# A Nanobody Interface on a Ubiquitin-like Protein, Edit by Edit

The target is a ubiquitin-like domain-containing protein from Nitrososphaerota.

Target sequence: MKIRIVPAIGGGSPIELEVSPNTTIGAIRAKVCAMKKLPPDTTRLTFRGRALKDTETLESIGAQDGDKLILITRTVGG

Starting nanobody, numbered, like the target, sequentially along the chain: QVQLVESGGGSVQPGGSLRLSCVVSGYTSSIDQVGWFRQVPGKGLEWVSGIYRDDGRAYYADSVKGRFTISQDNAKNTVYLQMNSLKPEDTAMYYCAAIDTSGSFDYARLYWGKGTQVTVSS

Predicted starting complex, target first:
């Protein structure tokens, strides 16, 4: 299935990924952080208004082909 | 419970200006970030600008740097987007979004407004 990752503050351009419905949010977030060179502990993915846990899957959150996830970042001091 | 209402959209000619407002109501003391996204016809959703509520640090997408300015009035729970030197490619539905990260980042919430249309055409 195809999903679109839309970053918020400082995240640059959207990313489109083709992944299986059983793919974990943690795997997606790790891949996106590597591509964007972001520290993983400062990021979360959101879907339908809530932050997602790394143990969830695209299937378990009800994501469908063409859906988008918003990548948010935590404010980091300094 | 958190609600966002955008206003200030409209039609302008290229080179014109508009000021968008986003009024945030509800549990606004927990809101960490407020940002603007736009849904561009044929291109999908993209982030435009954002501001951190606590210290006012502002960030912009490269396509709008130097033309757009985000600001806030915390007494009114309002975030503004001043859009200058507007171009036809700025035409989009503009959405305000608020990010609540108080407490655990694992339980962060993202709240959306319903959008305000900006149209830039000759």
């Amino acid at each position: 299935m195809k999903i679109r990752i839309v970053p918020a503050i400082g995240g640059g351009s959207p990313i489109e990924l083709e992944v299986s419905p059983n793919t974990t949010i943690g795997a997606i977030r790790a891949k996106v952080c590597a591509m964007k060179k972001l520290p993983p502990d400062t990021t979360r993915l959101t879907f339908r208004g809530r932050a997602l846990k790394d143990t969830e899957t695209l299937e378990s959150i009800g994501a469908q082909d063409g859906d988008k996830l918003i990548l948010i970042t935590r404010t980091v001091g300094g | 419970q958190v609600q966002l209402v955008e206003s200030g959209g409209g039609s302008v000619q290229p080179g014109g200006s508009l000021r968008l407002s986003c009024v945030v109501s509800g549990y606004t003391s927990s809101i960490d970030q407020v940002g603007w996204f736009r849904q561009v016809p044929g291109k999908g959703l993209e982030w435009v600008s954002g501001i951190y509520r606590d210290d006012g640090r502002a960030y912009y997408a490269d396509s709008v740097k130097g033309r757009f300015t985000i600001s806030q009035d915390n007494a009114k729970n309002t975030v503004y987007l001043q859009m200058n030197s507007l171009k036809p490619e700025d035409t989009a539905m503009y959405y305000c979004a608020a990010i609540d990260t108080s407490g655990s980042f694992d339980y962060a919430r993202l709240y959306w407004g319903k959008g305000t249309q900006v149209t830039v055409s000759s």

The structures and the effects on binding described here are all computed from models, and none has been tested by experiment.

## CDR1 and the tip of CDR3

The first round starts from the nanobody above and makes two edits, glutamine 33 to asparagine in CDR1 and phenylalanine 105 to leucine in CDR3. When both are introduced into the running best, binding to the target is predicted to improve plainly. Gln33 packs against the target's Ile9, and its side chain hydrogen-bonds to the backbone of the target's Thr73. Asn33, which is shorter, keeps only a light touch on Ile9. Phe105 lies over the target's Thr42, Thr43, Arg44, Ile72, Thr73 and Arg74, and Leu105 holds all of these except Thr73. Nearby, a backbone hydrogen bond to the target's Arg4 passes from the binder's Lys43 to its Leu45, while Leu110 gains packing on Thr46 and gives up packing on Gly49. The contacts do not account for the gain, and the two edits are not separated. Both are carried forward.

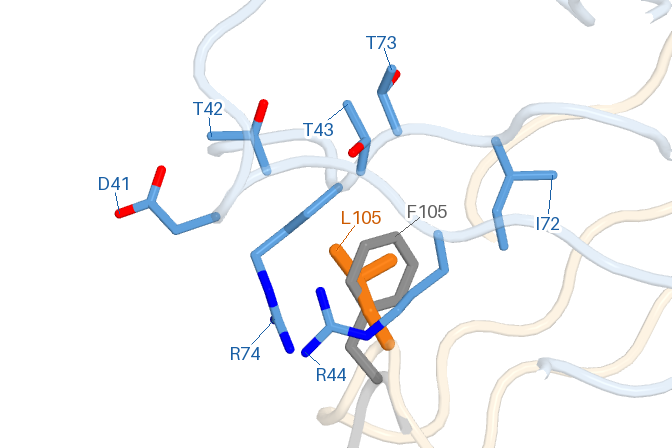
Close-up of phenylalanine 105 to leucine, with the old side chain in gray, the new one in orange, and the target's Asp41, Thr42, Thr43, Arg44, Ile72, Thr73 and Arg74 in blue. Throughout, dashed lines are the polar contacts of just the one model drawn; the description keeps to bonds found in a majority of the models.

The next round edits leucine 110 to valine, also in CDR3. Given this edit, the variant is expected to surpass the running best in binding the target, again by a plain margin. Leu110 packs on the target's Thr46, Ile70 and Ile72, and its backbone hydrogen-bonds with the backbone of Gly49. Val110 keeps the backbone bond and the packing on Thr46 and Ile72, but no longer reaches Ile70, as might be expected of a smaller side chain. The binder's Arg109 now packs on Gly49. Valine is evidently tolerated in the model, though the contacts do not show why it should be preferred. It is carried forward.

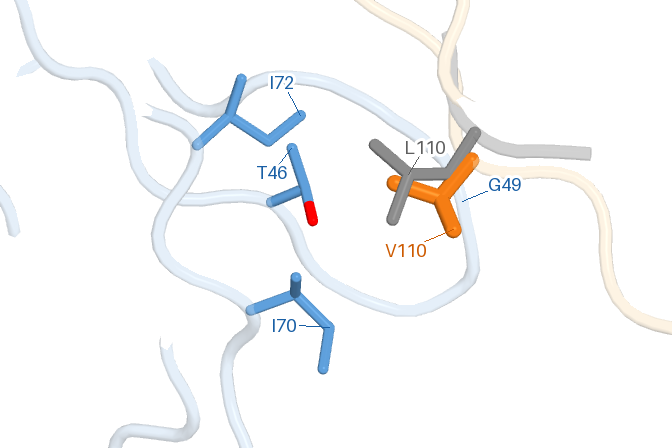
Close-up of leucine 110 to valine, with the target's Thr46, Gly49, Ile70 and Ile72.

Two neighbors in CDR3 change together in the following round: leucine 105 to methionine and aspartate 106 to asparagine. For this pair and binding to the target, the predicted direction is downward, and steeply so. In the running best, Leu105 packs on the target's Thr42, Thr43, Arg44 and Arg74, while Asp106 forms a salt bridge with Arg44. The model settles on no reliable placement for the variant, so its new contacts cannot be described. Asparagine carries no charge and cannot replace the salt bridge, which may contribute to the loss, but the methionine may matter as well. Neither edit is kept.

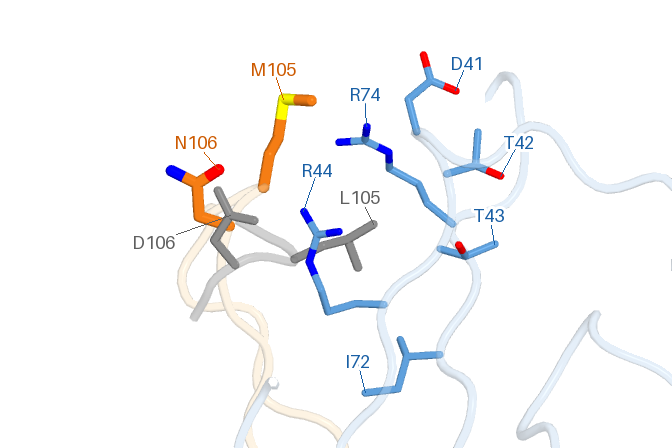
Close-up of leucine 105 to methionine and aspartate 106 to asparagine, laid onto the earlier design's pose, with the target's Asp41, Thr42, Thr43, Arg44, Ile72 and Arg74.

Aspartate 106 to glutamate is then tried alone. The change is predicted to be neutral for binding. Asp106 holds its salt bridge with the target's Arg44, whereas Glu106 makes only slight contact with Arg44 and Ala51. Glutamate is longer but still negatively charged, so some attraction to Arg44 may survive the weaker contact. With no predicted gain, the running best keeps its aspartate.

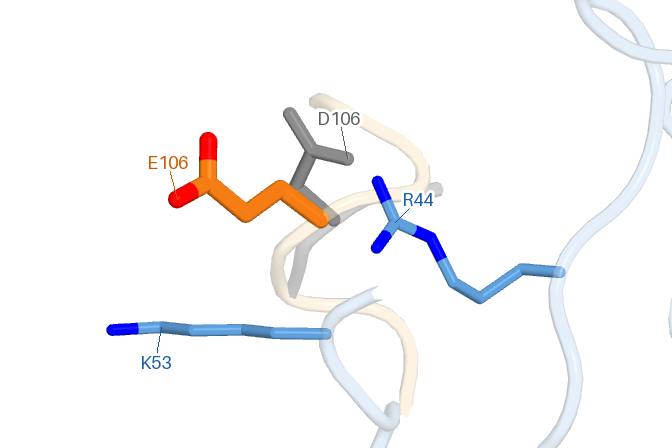
Close-up of aspartate 106 to glutamate, with the target's Arg44 and Lys53.

## The base of CDR3, facing Ile72

The next edit is isoleucine 99 to leucine, at the start of CDR3. If it goes ahead, the running best is predicted to be much the better binder of the target. Ile99 packs on the target's Ile72. Leucine is equally greasy and of the same size, yet the model finds no dependable placement for the variant. Since the two side chains differ mainly in where they branch, shape rather than greasiness is the likelier difficulty. Isoleucine stays.

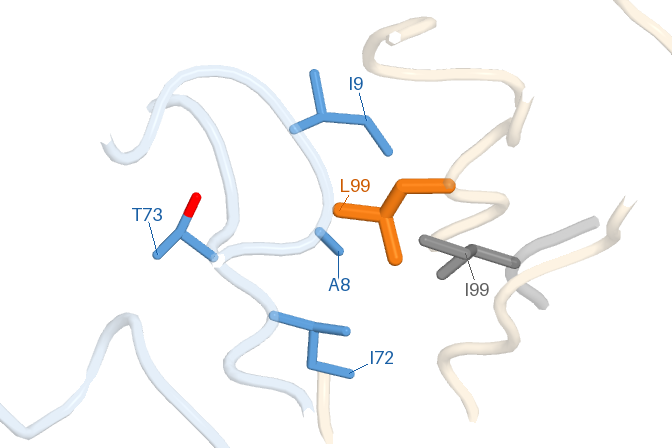
Close-up of isoleucine 99 to leucine, with the target's Ala8, Ile9, Ile72 and Thr73.

The same edit returns with a partner, so that isoleucine 51 in CDR2 and isoleucine 99 both become leucine. When the pair is introduced into the running best, predicted binding to the target is greatly weakened. Ile51 only grazes the target's Ile9, while Ile99 has its packing on Ile72. Once more the variant has no trustworthy modelled pose. The change at 99 is already predicted to be very costly alone, and the change at 51 does not rescue it; what the latter does by itself remains unknown. Both isoleucines stay.

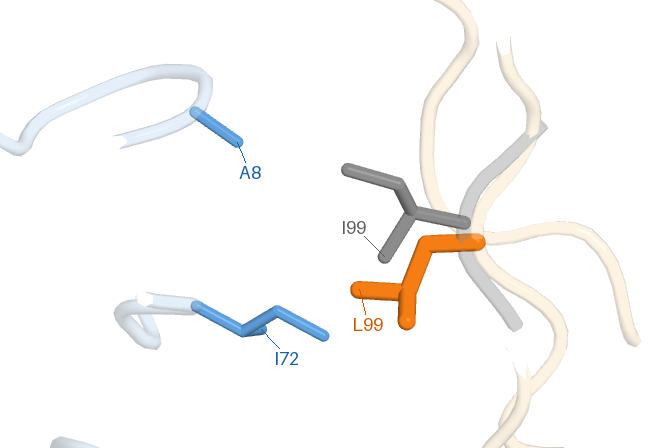
Close-up of isoleucine 99 to leucine, laid onto the earlier design's pose, with the target's Ala8 and Ile72.

## CDR2 beside Ile9

Attention moves to the far end of CDR2, with tyrosine 59 to arginine. Given this edit, the variant is expected to surpass the running best in binding the target, by a plain margin. Tyr59 packs on the target's Ile9, and Arg59 does too, presumably through the long nonpolar part of its side chain. The binder's Asn33, which until now has only skimmed Ile9, also packs on it. No partner for the arginine's positive charge appears among the contacts. Arginine is carried forward.

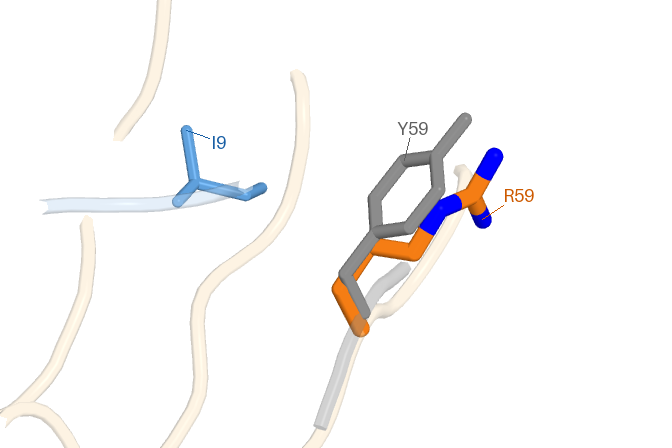
Close-up of tyrosine 59 to arginine, with the target's Ile9.

## CDR3 along Arg50 and the Thr42 to Arg44 strand

Arginine 109 to proline is the next edit. For this change and binding to the target, the predicted direction is sharply downward. Arg109 packs on the target's Arg50, and it sits between Ala108 and Val110, whose backbones hydrogen-bond with the target's Ala51 and Gly49. The proline variant has no reliable modelled pose. Proline's rigid ring restricts the backbone, which may be a poor fit between two residues that bind through theirs. Arginine is retained.

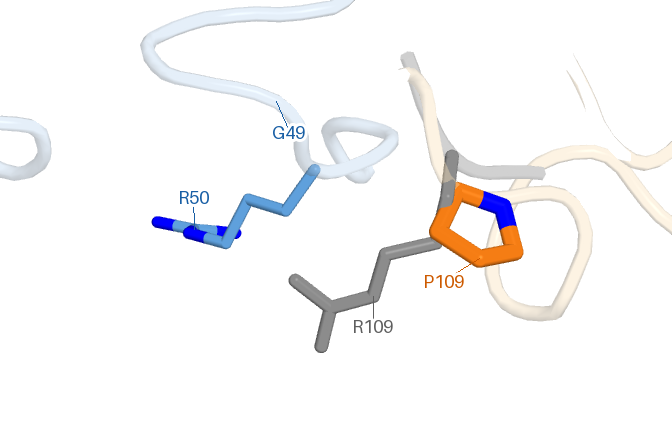
Close-up of arginine 109 to proline, laid onto the earlier design's pose, with the target's Gly49 and Arg50.

In the following round leucine 105 becomes glycine. The change is predicted to hurt binding badly. Leu105 packs on the target's Thr42, Thr43, Arg44 and Arg74, and glycine has no side chain with which to cover them. The model cannot place the variant with confidence, so which contacts survive is unknown, but the lost bulk is a plausible cause. Leucine remains in the running best.

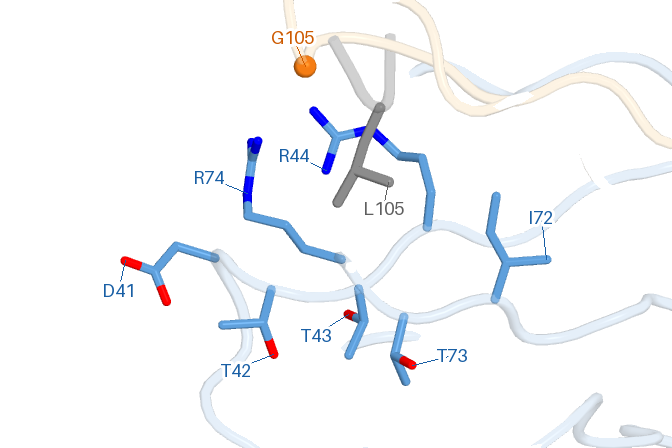
Close-up of leucine 105 to glycine, laid onto the earlier design's pose, with the target's Asp41, Thr42, Thr43, Arg44, Ile72, Thr73 and Arg74.

## CDR2 and CDR3 together

Two loops are edited at once in the next round, with tyrosine 52 to phenylalanine in CDR2 and arginine 109 to tyrosine in CDR3. If both go ahead, the running best is predicted to be by far the better binder of the target. Tyr52 packs on the target's Ile9 and Thr75, and Arg109 on Arg50. Phenylalanine keeps the aromatic ring and loses only the hydroxyl, while tyrosine at 109 gives up a positive charge. The variant's pose is too uncertain to show its contacts, and nothing here tells which edit does the harm. Neither is kept.

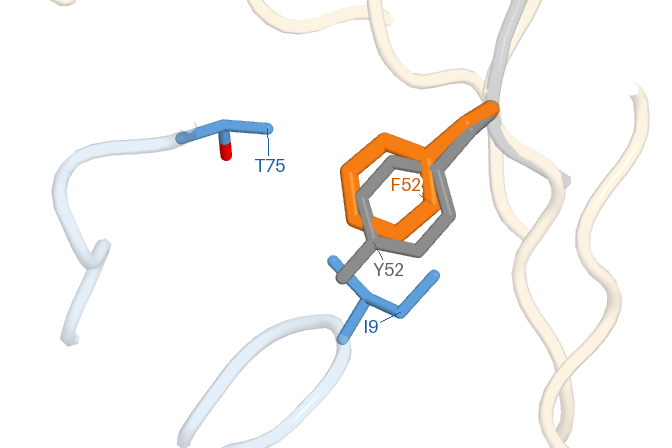
Close-up of tyrosine 52 to phenylalanine, laid onto the earlier design's pose, with the target's Ile9 and Thr75.

Tyrosine 52 to isoleucine comes next, together with aspartate 106 to glutamate. When the two are introduced into the running best, predicted binding to the target is severely weakened. Ile52 loses the packing on the target's Ile9 and merely brushes Thr75 and Val76; Glu106 has only faint contact with Arg44 and Ala51. Arg59 also comes away from Ile9. New packing appears between the binder's Trp47 and the target's Gly10, Ile99 and Ile9, and Val110 and Ile72, but it does not compensate in the prediction. Glutamate was predicted neutral when tried alone in an earlier background, so suspicion falls on position 52, without proof. Both original residues stay.

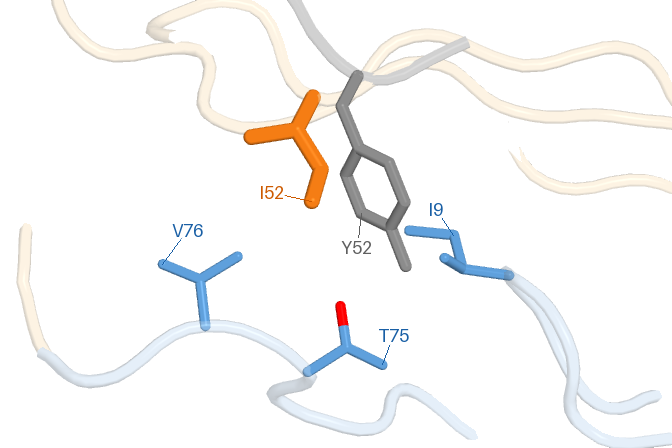
Close-up of tyrosine 52 to isoleucine, with the target's Ile9, Thr75 and Val76.

The pair at the CDR3 tip changes again, leucine 105 to glycine and aspartate 106 to tyrosine. Given these edits, the variant is expected to fall far short of the running best in binding the target. At stake are Leu105's packing on the target's Thr42, Thr43, Arg44 and Arg74 and Asp106's salt bridge with Arg44. No confident placement emerges for either new residue. Glycine at 105 is already predicted to be very damaging by itself, and tyrosine lacks the charge to restore the salt bridge, though its separate effect is not isolated. The running best is unchanged.

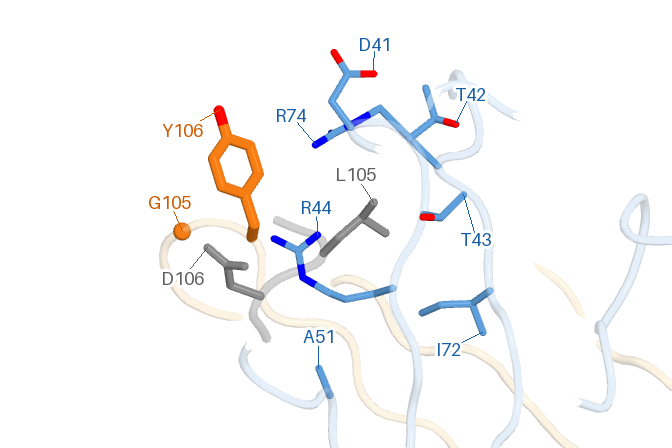
Close-up of leucine 105 to glycine and aspartate 106 to tyrosine, laid onto the earlier design's pose, with the target's Asp41, Thr42, Thr43, Arg44, Ala51, Ile72 and Arg74.

Tyrosine 52 to tryptophan is tried alone. For this edit and binding to the target, the predicted direction is downward, by a large step. Trp52 still packs on the target's Ile9 but loses Thr75. Arg59 drops its own packing on Ile9, while Trp47 picks up Gly10 and Ile99 picks up Ile9. Tryptophan is aromatic but bulkier, and the extra size may upset the arrangement around Ile9. Tyrosine stays.

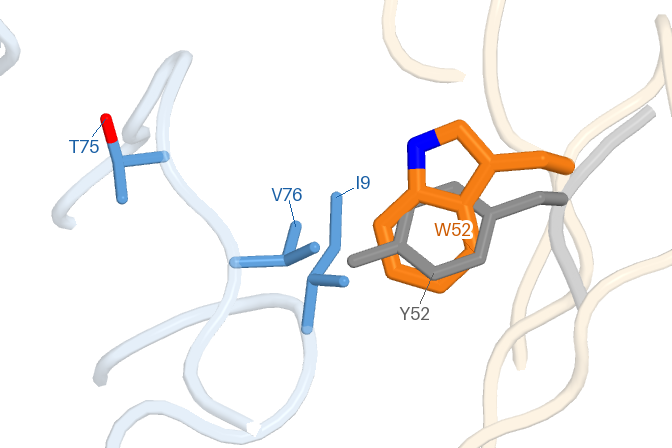
Close-up of tyrosine 52 to tryptophan, with the target's Ile9, Thr75 and Val76.

At the same position, tyrosine 52 to glycine follows. The change is predicted to hurt binding severely. Gly52 has no lasting contact with the target, so the packing on both Ile9 and Thr75 disappears, as expected when the side chain is removed. The binder's Leu45 also loses its packing on the target's Val6. Trp47 gains Gly10, Ile99 gains Ile9 and Val110 gains Ile72, evidently too little to make up the difference. Tyrosine is kept.

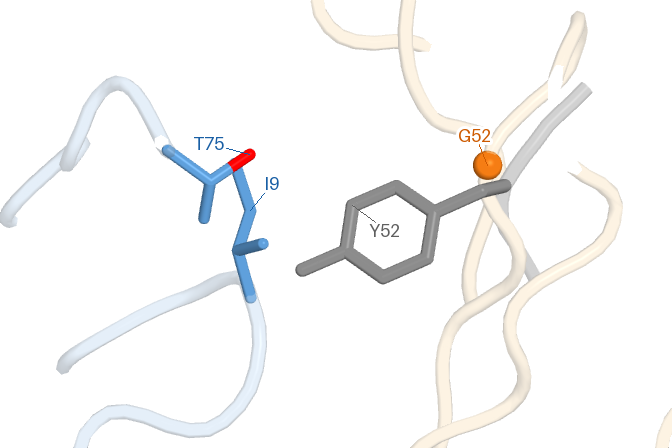
Close-up of tyrosine 52 to glycine, with the target's Ile9 and Thr75.

Next, tyrosine 52 to leucine is combined with tyrosine 107 to glutamine in CDR3. If both go ahead, the running best is predicted to be much the better binder of the target. Leu52 keeps the packing on the target's Thr75 but loses Ile9. Tyr107 has only a marginal contact with Ala51, and Gln107 has none that lasts. The lost cover on Ile9 is the more visible change, though the two edits cannot be told apart. Neither is adopted.

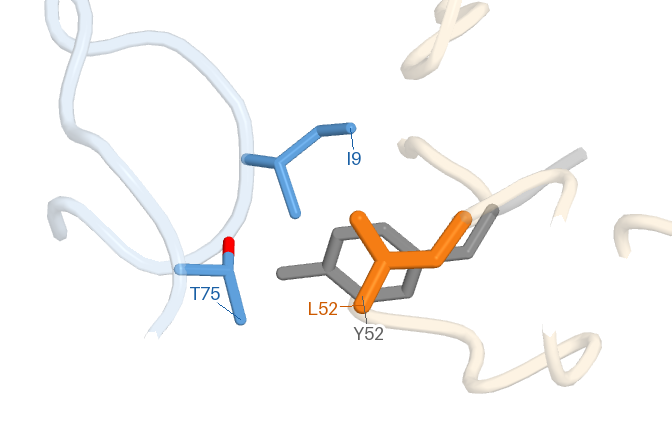
Close-up of tyrosine 52 to leucine, with the target's Ile9 and Thr75.

## CDR1, the CDR3 backbone and the CDR2 turn

Back in CDR1, the edit is asparagine 33 to tryptophan. When it is introduced into the running best, binding to the target is predicted to weaken greatly. Asn33 packs on the target's Ile9, and Trp33 covers both Ala8 and Ile9. The larger contact comes with a shifted pose, in which Phe37 loses Ile70 and both Trp47 and Arg59 lose Ile9. Tryptophan is probably too large to fit here without displacing its neighbors. Asparagine stays.

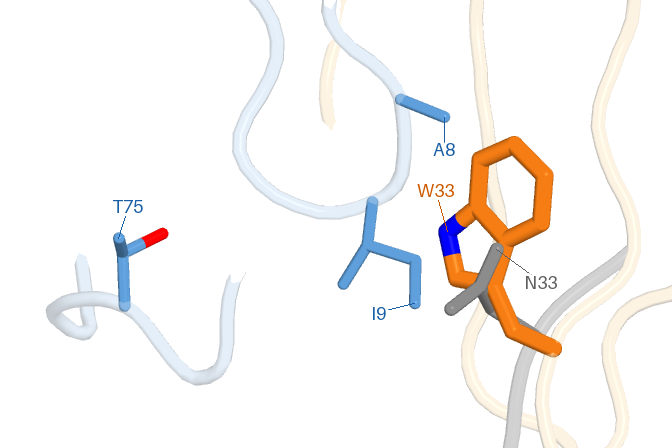
Close-up of asparagine 33 to tryptophan, with the target's Ala8, Ile9 and Thr75.

In CDR3, alanine 108 to leucine is next. Given this edit, the variant is expected to fall far short of the running best in binding the target. Ala108 contributes through its backbone, which hydrogen-bonds with the backbone of the target's Ala51. The leucine variant has no dependable modelled pose, so the fate of that bond is unknown. A bulkier side chain may not fit where the two backbones run close. Alanine is retained.

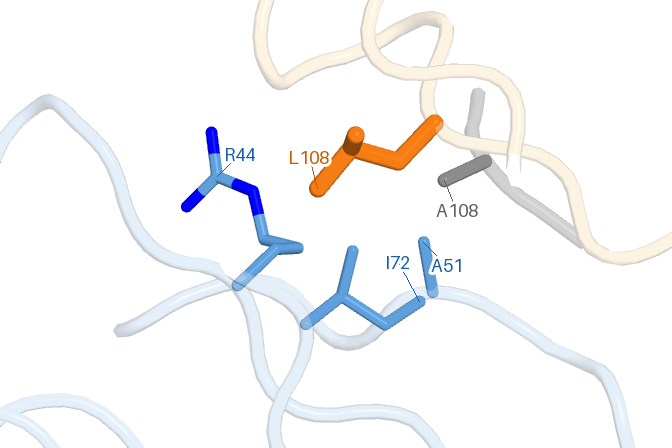
Close-up of alanine 108 to leucine, with the target's Arg44, Ala51 and Ile72.

The round after that edits aspartate 54 to isoleucine, in CDR2. For this change and binding to the target, the predicted direction is strongly downward. Neither Asp54 nor Ile54 has a steady contact with the target, and no other contact is seen to change. The edit swaps a charged side chain for a greasy one, but the contacts offer no explanation for so large a loss. Aspartate stays.

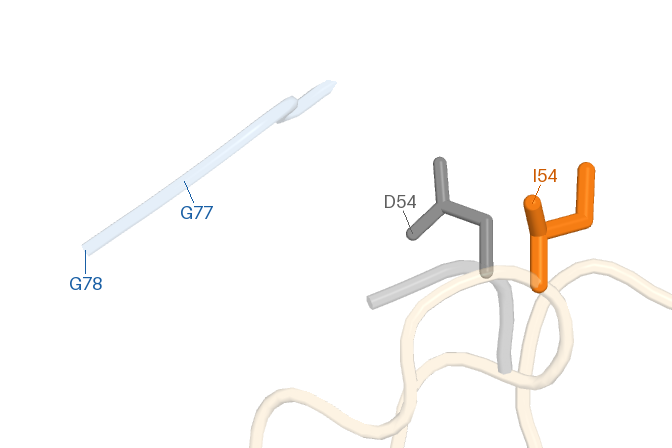
Close-up of aspartate 54 to isoleucine, with the target's Gly77 and Gly78.

The best design overall is therefore the one reached with tyrosine 59 to arginine. It carries asparagine 33, arginine 59, leucine 105 and valine 110, and is predicted to bind far better than the starting nanobody.

Final design: QVQLVESGGGSVQPGGSLRLSCVVSGYTSSIDNVGWFRQVPGKGLEWVSGIYRDDGRARYADSVKGRFTISQDNAKNTVYLQMNSLKPEDTAMYYCAAIDTSGSLDYARVYWGKGTQVTVSS

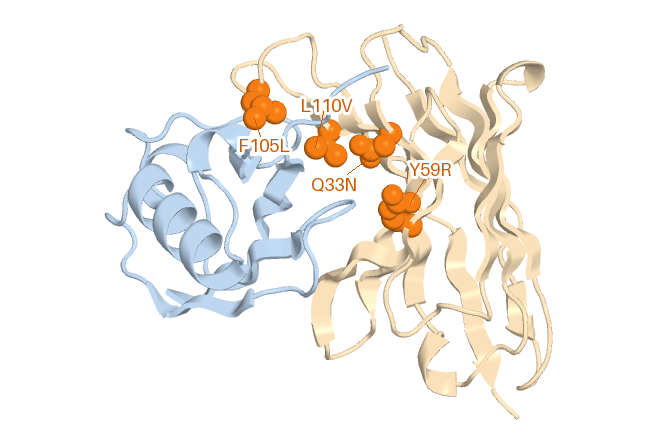
The whole final complex, with the target in pale blue, the binder in pale orange, and the side chains that differ from the start as orange spheres.

## What this target wants from a binder

The predictions favor a binder that covers the target's greasy surface, formed by Val6, Ala8, Ile9, Ile70 and Ile72, with closely fitted side chains. Framework residues Phe37, Leu45, Trp47 and Trp112 supply part of that cover and were never varied. At position 52 the predictions favor tyrosine, which packs on both Ile9 and Thr75. Tryptophan and glycine are each predicted to be very costly there; phenylalanine, isoleucine and leucine appear only in losing pairs, so the case against them is less certain. Position 99 favors isoleucine over leucine against Ile72. Position 33 suits a small polar residue better than tryptophan, and arginine at 59 can lie along Ile9.

Around Arg44, the predictions favor a greasy side chain at 105, where glycine is very damaging, and a negative charge at 106, where aspartate and glutamate come out about equal. Uncharged residues at 106 fail only in company with other edits. Along Gly49 to Ala51, the binder's backbone matters at 108 and 110: alanine is favored over leucine at the first, and valine over leucine at the second. Arginine is favored over proline at 109, between them. The main things to avoid are added bulk at 33, 52 and 108, lost side chains at 52 and 105, and the assumption that a residue without contacts, such as Asp54, is free to change.